User: The target is a putative toxin from Actinomycetes, possibly a single domain of it, and I have a 68-residue minibinder. Where does it sit?

Target: MTKPRIPDEIDHLSGVVGEVKNVGYQHLSTQIKDSMAYADHLGYEFSLYVRPNGGTRLSGPLTDLVVAGRINLVELAK

Starting binder: SSEDGAVFSTEQTQVMVEIVKEVKKELDSGKSIDELIDEQLKKFEEDNPWIKRVPGRMKRILRKAFQQ

Predicted starting complex, target first:
Amino acid sequence: MTKPRIPDEIDHLSGVVGEVKNVGYQHLSTQIKDSMAYADHLGYEFSLYVRPNGGTRLSGPLTDLVVAGRINLVELAK
Amino acid sequence: SSEDGAVFSTEQTQVMVEIVKEVKKELDSGKSIDELIDEQLKKFEEDNPWIKRVPGRMKRILRKAFQQ
Repeated sequence: MTKPRIPDEIDHLSGVVGEVKNVGYQHLSTQIKDSMAYADHLGYEFSLYVRPNGGTRLSGPLTDLVVAGRINLVELAK
Repeated sequence: SSEDGAVFSTEQTQVMVEIVKEVKKELDSGKSIDELIDEQLKKFEEDNPWIKRVPGRMKRILRKAFQQ
């Protein structure tokens, strides 16, 4: 890990580490990879919060992880 | 080329998530993963006609979901 990681969300009651990406396009960044590894360390799930209504497009590698069940894809409330 | 990886909408991605769930329900059927994927893709095409336009790409992504 090249720098300390502080995920946007750590919910110990539900067992979730989360990252919020209010962007139009998201690739599988080192930040996301590091937060996923942190979730694994805790035994938690990992959620990625994106723009609603298809507002965020995902890169191929990121899509692969969502489809595989490694990332919970969640739309932000409007 | 190498940068043109599948860029799917969140709705299309969620359809793929549902396909994986349906394949998982049939894992003890005796059929291969490829057979199960083909069956589910065909079922989902009725309500998701866009699948017909990207069948190779869809199958590649779905296979990856079952790889270690």

Model: The site spans a target helix, from Gly60 to Ala68, and neighbouring strands carrying Arg57, Leu58, Leu73 and Glu75. The binder meets it with a short strand and its first and third helices. All structures and binding changes here are computed predictions, not laboratory measurements.

User: What happens with tyrosine in place of the binder's Thr13 and arginine in place of its Ile61?

Model: The design is predicted to bind worse. Thr13, in the first helix, and Ile61, in the third, originally touch target Val66 and Val67 respectively. Bulk or charge may suit these valines poorly, but the variant cannot be placed reliably.

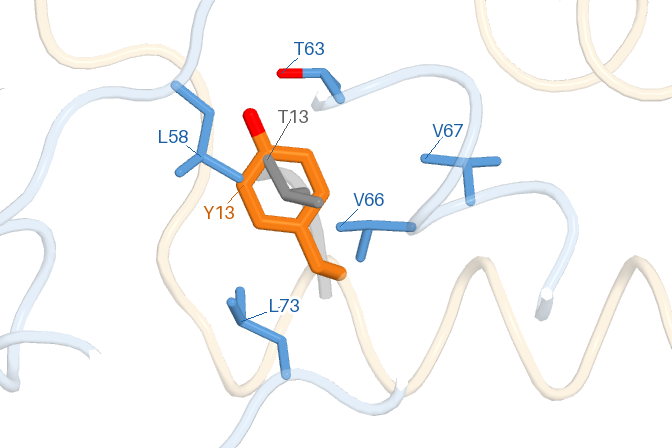
Tyrosine in place of Thr13 near target Val66, with the old side chain gray, the new one orange and target residues blue. Only one of the repeated predictions is pictured each time, with dashes for its possible hydrogen bonds; a bond that most other predictions lack is treated as absent in the text.

User: And tyrosine in place of Val7?

Model: That is predicted to be neutral, so it is not kept. This strand position nearly loses its contact with target Arg57, while binder Thr10 gains target Thr56 and Leu58, perhaps compensating.

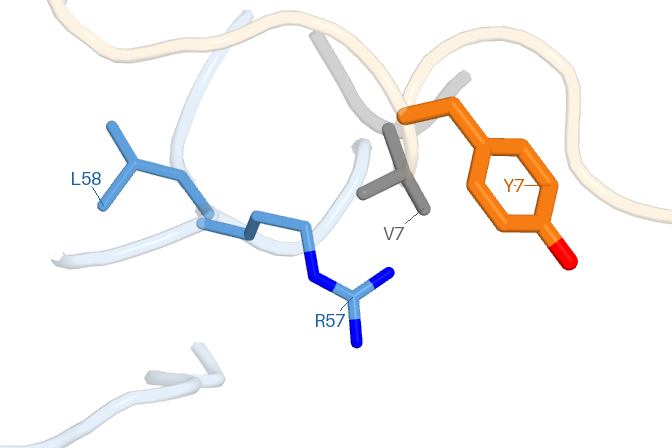
Tyrosine in place of Val7, beside target Arg57 and Leu58.

User: What about leucine in place of each of Gln14, Ile61 and Ala65, with serine in place of Val17?

Model: The calculation strongly disfavors this and finds no dependable arrangement. Serine may forfeit Val17's nonpolar contact with target Val66, and leucine may not fit where Ala65 meets target Val67 and Ala68.

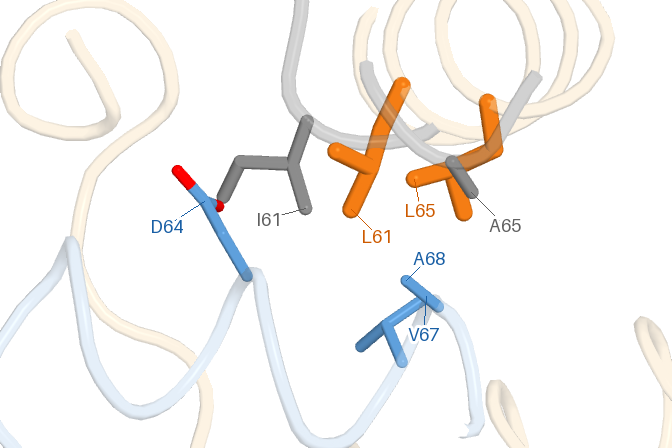
Leucine in place of Ala65 and Ile61, near target Asp64, Val67 and Ala68.

User: Glutamate in place of Lys64?

Model: It is a poorer predicted binder. Binder Lys64, in the third helix, forms a salt bridge with target Asp64. The new geometry is uncertain, but glutamate would plausibly turn attraction into repulsion.

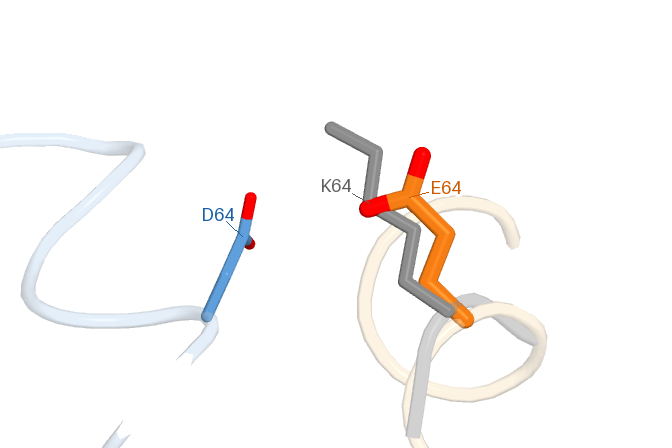
Glutamate in place of binder Lys64, by target Asp64.

User: Take tyrosine in place of Val7, methionine in place of Phe8, asparagine in place of Thr10 and histidine in place of Gln14.

Model: Together they are predicted to be deleterious, with no clear binding position. Thr10 originally rests against target Leu73 and hydrogen-bonds to target Glu75. Disturbing that could matter, though no single edit can be blamed.

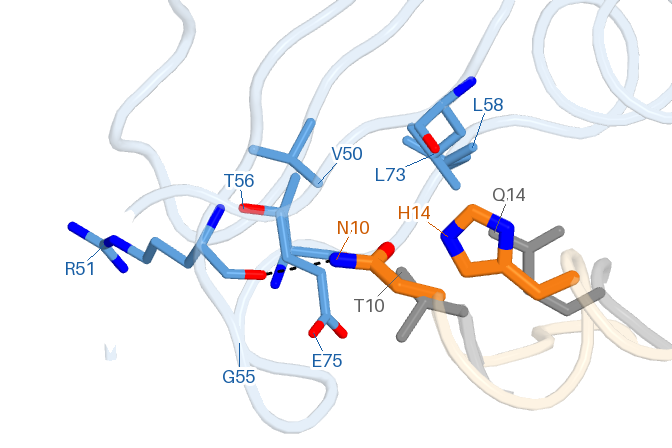
Asparagine in place of Thr10 and histidine in place of Gln14, near target Leu73 and Glu75.

User: How about tyrosine in place of Val20 and arginine in place of Lys64?

Model: This design is predicted to bind worse, and its placement is unresolved. Arginine keeps the charge that pairs with target Asp64, so the cause may be its shape, or a large ring where Val20 only grazes target Val67.

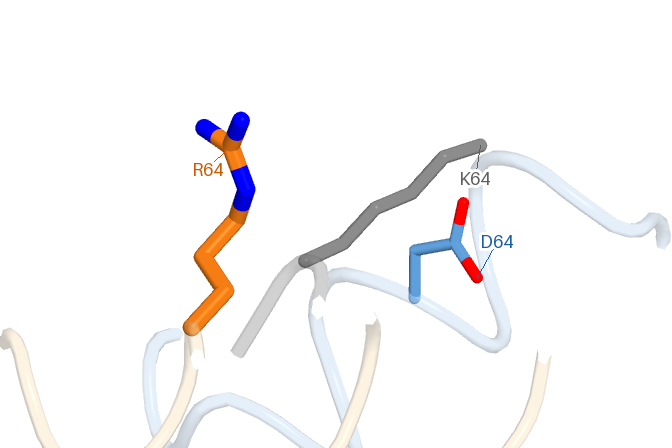
Arginine in place of binder Lys64, by target Asp64.

User: Tyrosine in place of Phe8?

Model: The edit is predicted to be beneficial, and this becomes the working design. Phe8 has no consistent target contact, whereas Tyr8 lies against target Gly60 and Thr63 and forms a backbone hydrogen bond with target Leu58. Binder Val7 also gains target Tyr25, and binder Thr13 gains target Leu58 and Thr63. The added hydroxyl may help indirectly, settling the binder's strand against the target's.

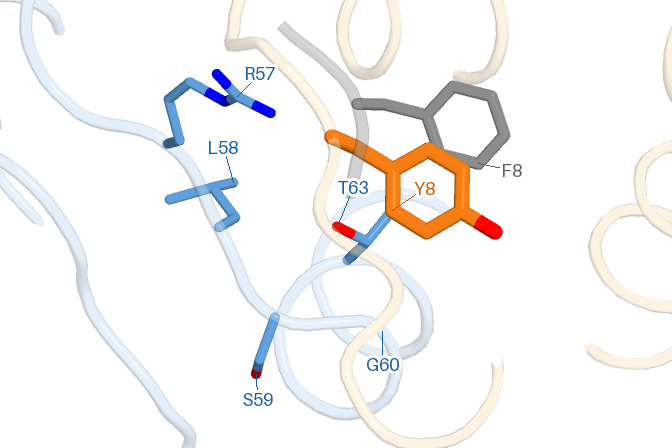
Tyrosine in place of Phe8, with target Leu58, Gly60 and Thr63.

User: What of leucine in place of Ala6, isoleucine in place of both Val7 and Met16, and tyrosine in place of Val17?

Model: That is a far poorer predicted binder, with no trustworthy placement. In the working design, Ala6 bonds through its backbone to target Gly60, while Val7, Met16 and Val17 touch target Tyr25, Val67 and Val66 respectively. Larger or differently branched side chains may crowd this fit.

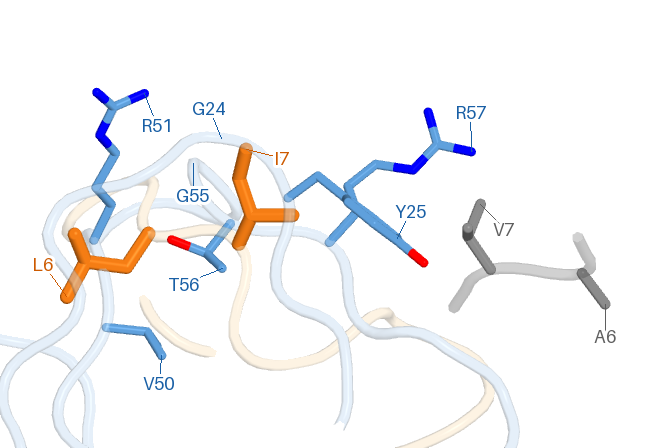
Isoleucine in place of Val7 and leucine in place of Ala6, overlaid on the earlier design's pose near target Tyr25 and Arg57.

User: Valine in place of Thr13, leucine in place of Ile51 and threonine in place of Ile61?

Model: The calculation favors this set, and all three carry forward. Val13 keeps target Thr63, Val66 and Leu73, and losing a hydroxyl probably suits that largely nonpolar patch. Thr61 still touches target Val67 and adds a hydrogen bond to target Asp64. Loop residue 51 makes no lasting target contact. Their contributions cannot be separated.

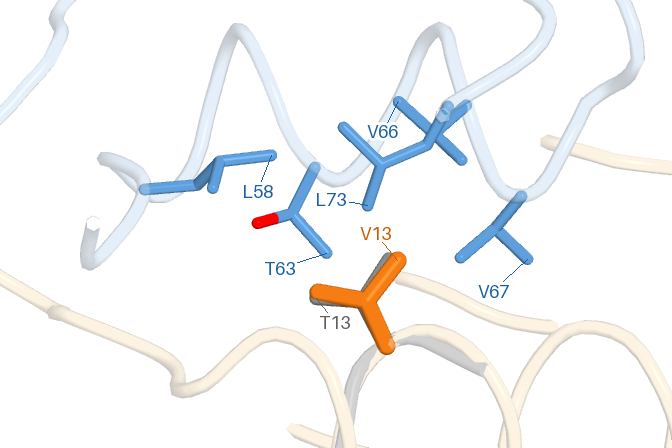
Valine in place of Thr13, among target Thr63, Val66 and Leu73.

User: Methionine in place of Ser9 and phenylalanine in place of Thr61?

Model: The pair is predicted to be strongly deleterious. Met9, on the strand, makes fuller contact with target Arg57, and Phe61 covers target Thr63, Asp64 and Val67. However, the hydrogen bond to Asp64 disappears, and covering a carboxylate without a polar partner may be costly.

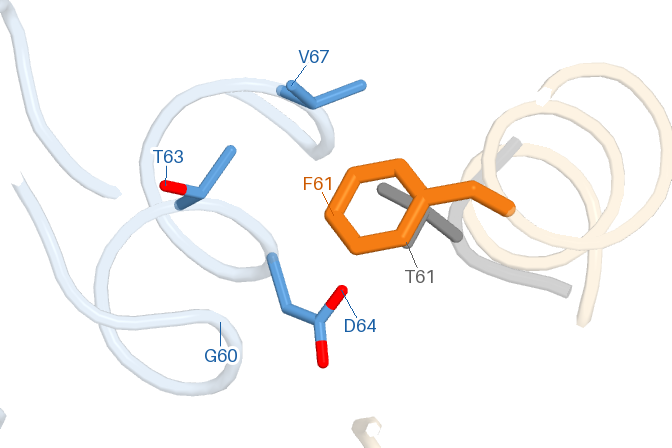
Phenylalanine in place of Thr61, by target Thr63, Asp64 and Val67.

User: Consider valine in place of Thr10, glutamine in place of Glu18 and phenylalanine in place of binder Arg57.

Model: The predicted effect is neutral, so the working design stands. Val10 touches target Leu73 and Glu75 without threonine's hydrogen bond, suggesting that bond is dispensable. The other two positions have no stable target contact before or after.

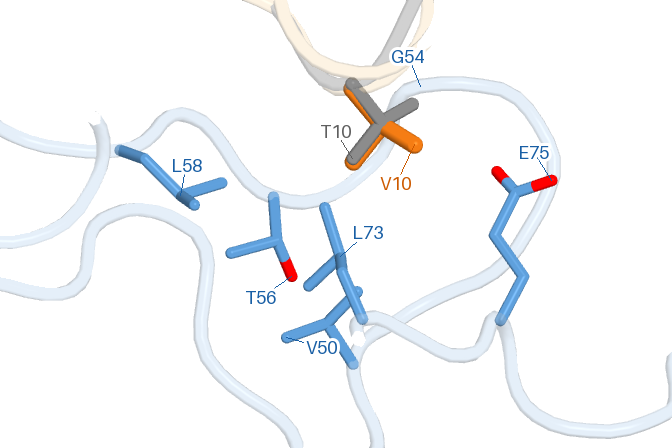
Valine in place of Thr10, near target Leu73 and Glu75.

User: Glutamate in place of Met16 and glutamine in place of Leu62?

Model: This is predicted to bind far worse. Residue 16 still touches target Val67 and residue 62 still skims it, but both now offer polar groups to a hydrophobic side chain, a likely mismatch. Losing Leu62 might also loosen the binder's own core.

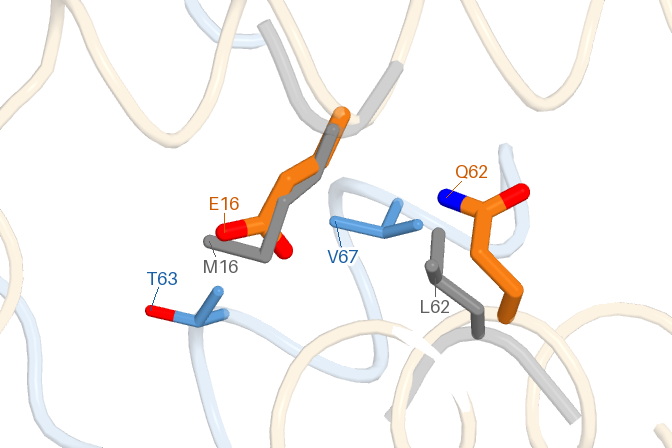
Glutamate in place of Met16 and glutamine in place of Leu62, with target Thr63 and Val67.

User: Histidine in place of both Ala6 and Thr10, with serine in place of Tyr8?

Model: These are heavily disfavored by the calculation, which yields no convincing complex. Ala6 and Tyr8 supply the backbone bonds to target Gly60 and Leu58, and Thr10 meets target Leu73 and Glu75, so several neighbouring supports may fail together.

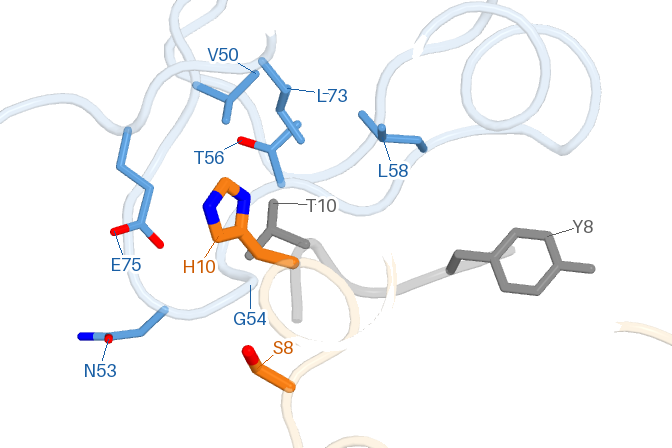
Histidine in place of Thr10 and serine in place of Tyr8, near target Leu58, Leu73 and Glu75.

User: Valine in place of Thr10 with histidine in place of Thr61?

Model: This is a better predicted binder and becomes the working design. Val10 again trades a hydrogen bond for packing against target Glu75, keeping target Leu73. His61 preserves the hydrogen bond to target Asp64 and touches target Gly60 instead of Val67. Neither edit appears alone, so the credit belongs to the pair.

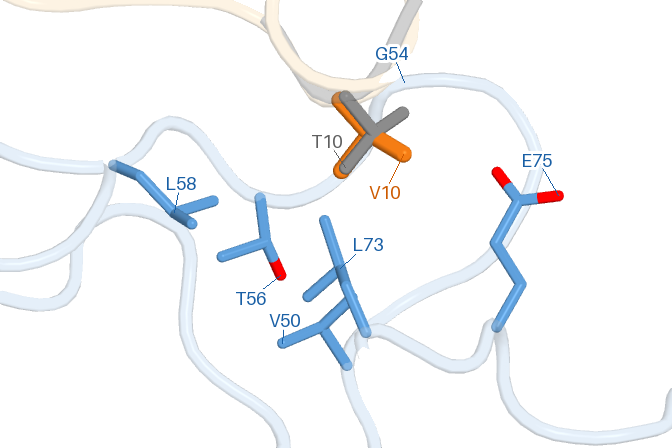
Valine in place of Thr10, with target Leu58, Leu73 and Glu75.

User: What about arginine in place of Glu3, glutamate in place of Asp4, leucine in place of Tyr8 and isoleucine in place of Gln14?

Model: The design is predicted to bind much worse. Leu8 keeps the backbone bond to target Leu58 but loses the ring's contacts with target Gly60 and Thr63, and binder Ala6 loses its bond to Gly60. New contacts, including Ile14 against target Glu75, apparently cannot compensate. Loop residues 3 and 4 remain unengaged.

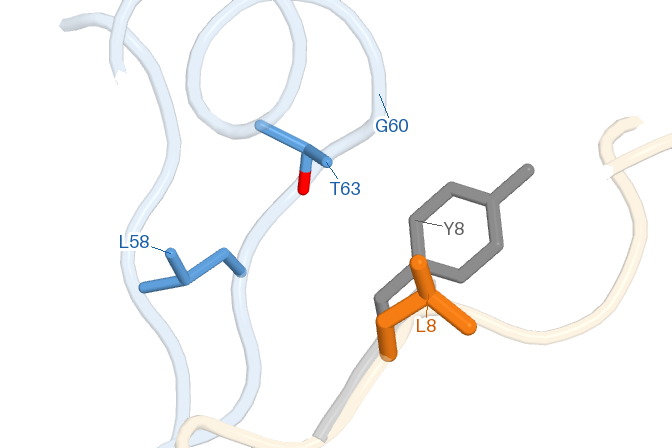
Leucine in place of Tyr8, beside target Leu58, Gly60 and Thr63.

User: Proline in place of Ser2, asparagine in place of Glu3, glutamate in place of Gly56 and threonine in place of His61?

Model: The combination is predicted to be beneficial, and all four join the working design. Thr61 touches target Thr63, Asp64 and Val67, retaining the hydrogen bond to Asp64. Asn3 only brushes the target, and Pro2 and Glu56 make no steady contact. Elsewhere, binder Asp4 reaches target Pro61, and binder Arg57 hydrogen-bonds to the backbone of target Gly60. The edits may therefore work partly by repositioning their neighbours.

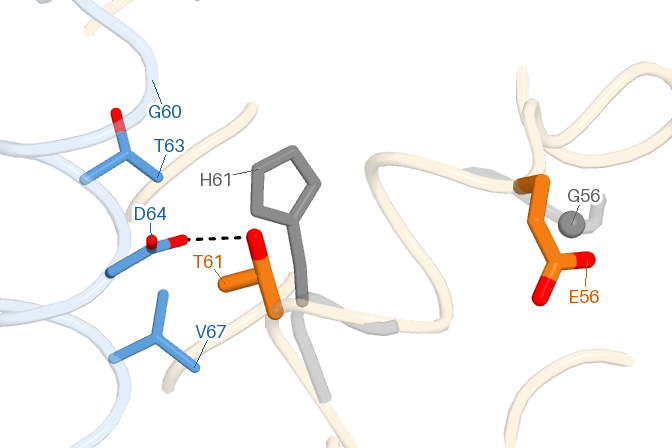
Threonine in place of His61 and glutamate in place of Gly56, with target Gly60, Asp64 and Val67.

User: Lysine in place of Ala6 and tyrosine in place of Val10?

Model: The calculation disfavors them. Their own contacts do not explain it: Lys6 keeps the backbone bond to target Gly60, and Tyr10 still meets target Leu73 and Glu75. Binder Asp4, Val17 and Arg57 each lose a contact, hinting that the added bulk shifts the binder.

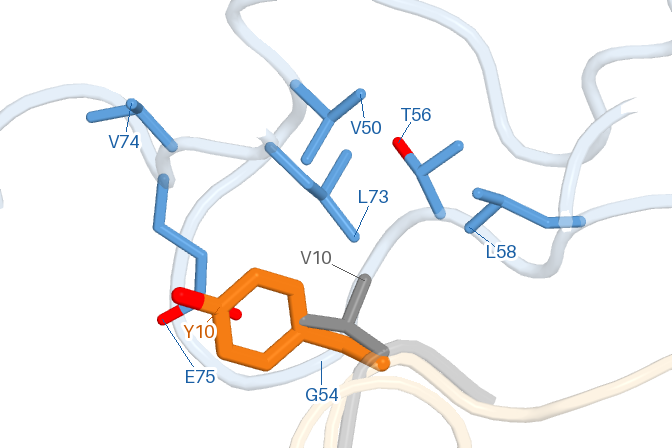
Tyrosine in place of Val10, near target Leu73 and Glu75.

User: Take asparagine in place of both Gly5 and Val20, serine in place of Glu11 and aspartate in place of binder Arg57.

Model: The result is a much poorer predicted binder. Binder Arg57 bonds to target Gly60 and forms a salt bridge with target Asp64. Aspartate does neither and may repel Asp64. The other edited positions hardly engage the target, making this reversal a likely but unproven cause.

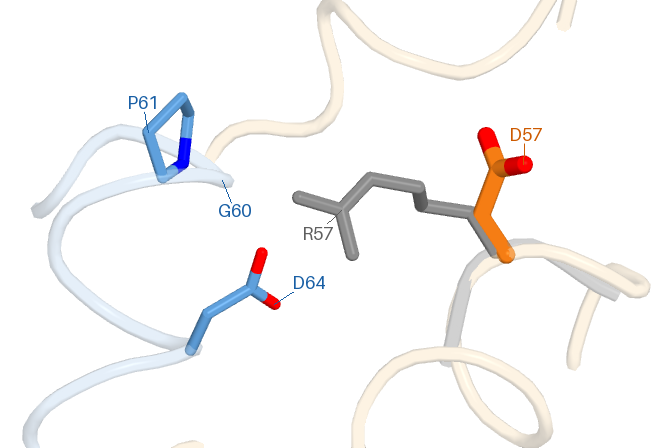
Aspartate in place of binder Arg57, near target Gly60, Pro61 and Asp64.

User: Phenylalanine in place of Tyr8?

Model: It is predicted to be neutral, and tyrosine stays. Phe8 now keeps the backbone bond to target Leu58 and the contacts with target Gly60 and Thr63. The hydroxyl that helps in the starting design seems unnecessary here, perhaps because the surrounding interface holds the ring in position.

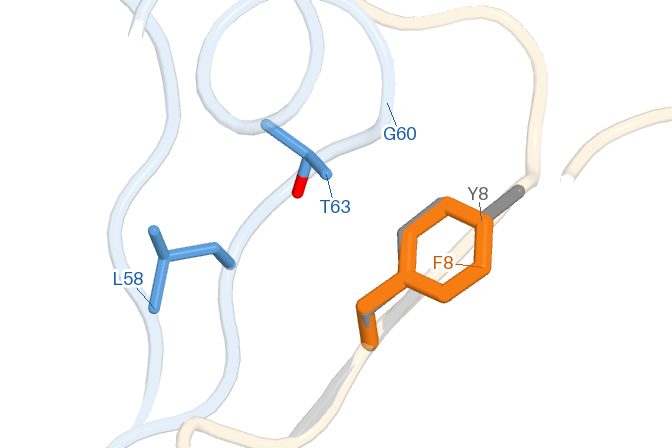
Phenylalanine in place of Tyr8, with target Leu58, Gly60 and Thr63.

User: Which design is best overall?

Model: The working design, which is predicted to bind far better than the start and has a confidently modelled interface. It differs by Pro2, Asn3, Tyr8, Val10, Val13, Leu51, Glu56 and Thr61.

Final binder: SPNDGAVYSVEQVQVMVEIVKEVKKELDSGKSIDELIDEQLKKFEEDNPWLKRVPERMKRTLRKAFQQ

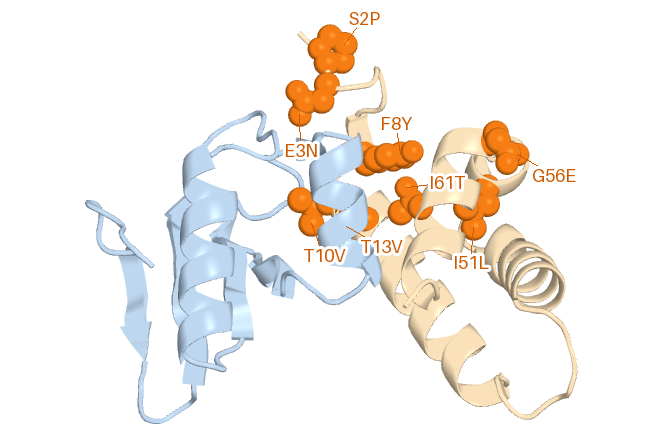
The final complex, with the target pale blue, the binder pale orange and side chains that differ from the start as orange spheres.

User: What does this target want from a binder?

Model: The predictions favor backbone hydrogen bonds from binder positions 6 and 8 to target Gly60 and Leu58, with a small residue at 6 and an aromatic ring at 8. Along the first helix they favor valines at 10, 13 and 17 and methionine at 16, covering target Val66, Val67 and Leu73. In the third helix they favor positive charges at 57 and 64 and a hydrogen-bonding threonine or histidine at 61, all facing target Asp64, with a small alanine at 65.

The warnings come mostly from combined edits, so they are tentative. The predictions disfavor acidic residues facing target Asp64, polar replacements at binder positions 16 and 17, loss of the ring at 8, and bulky tyrosine or phenylalanine at 10, 13, 17 or 61.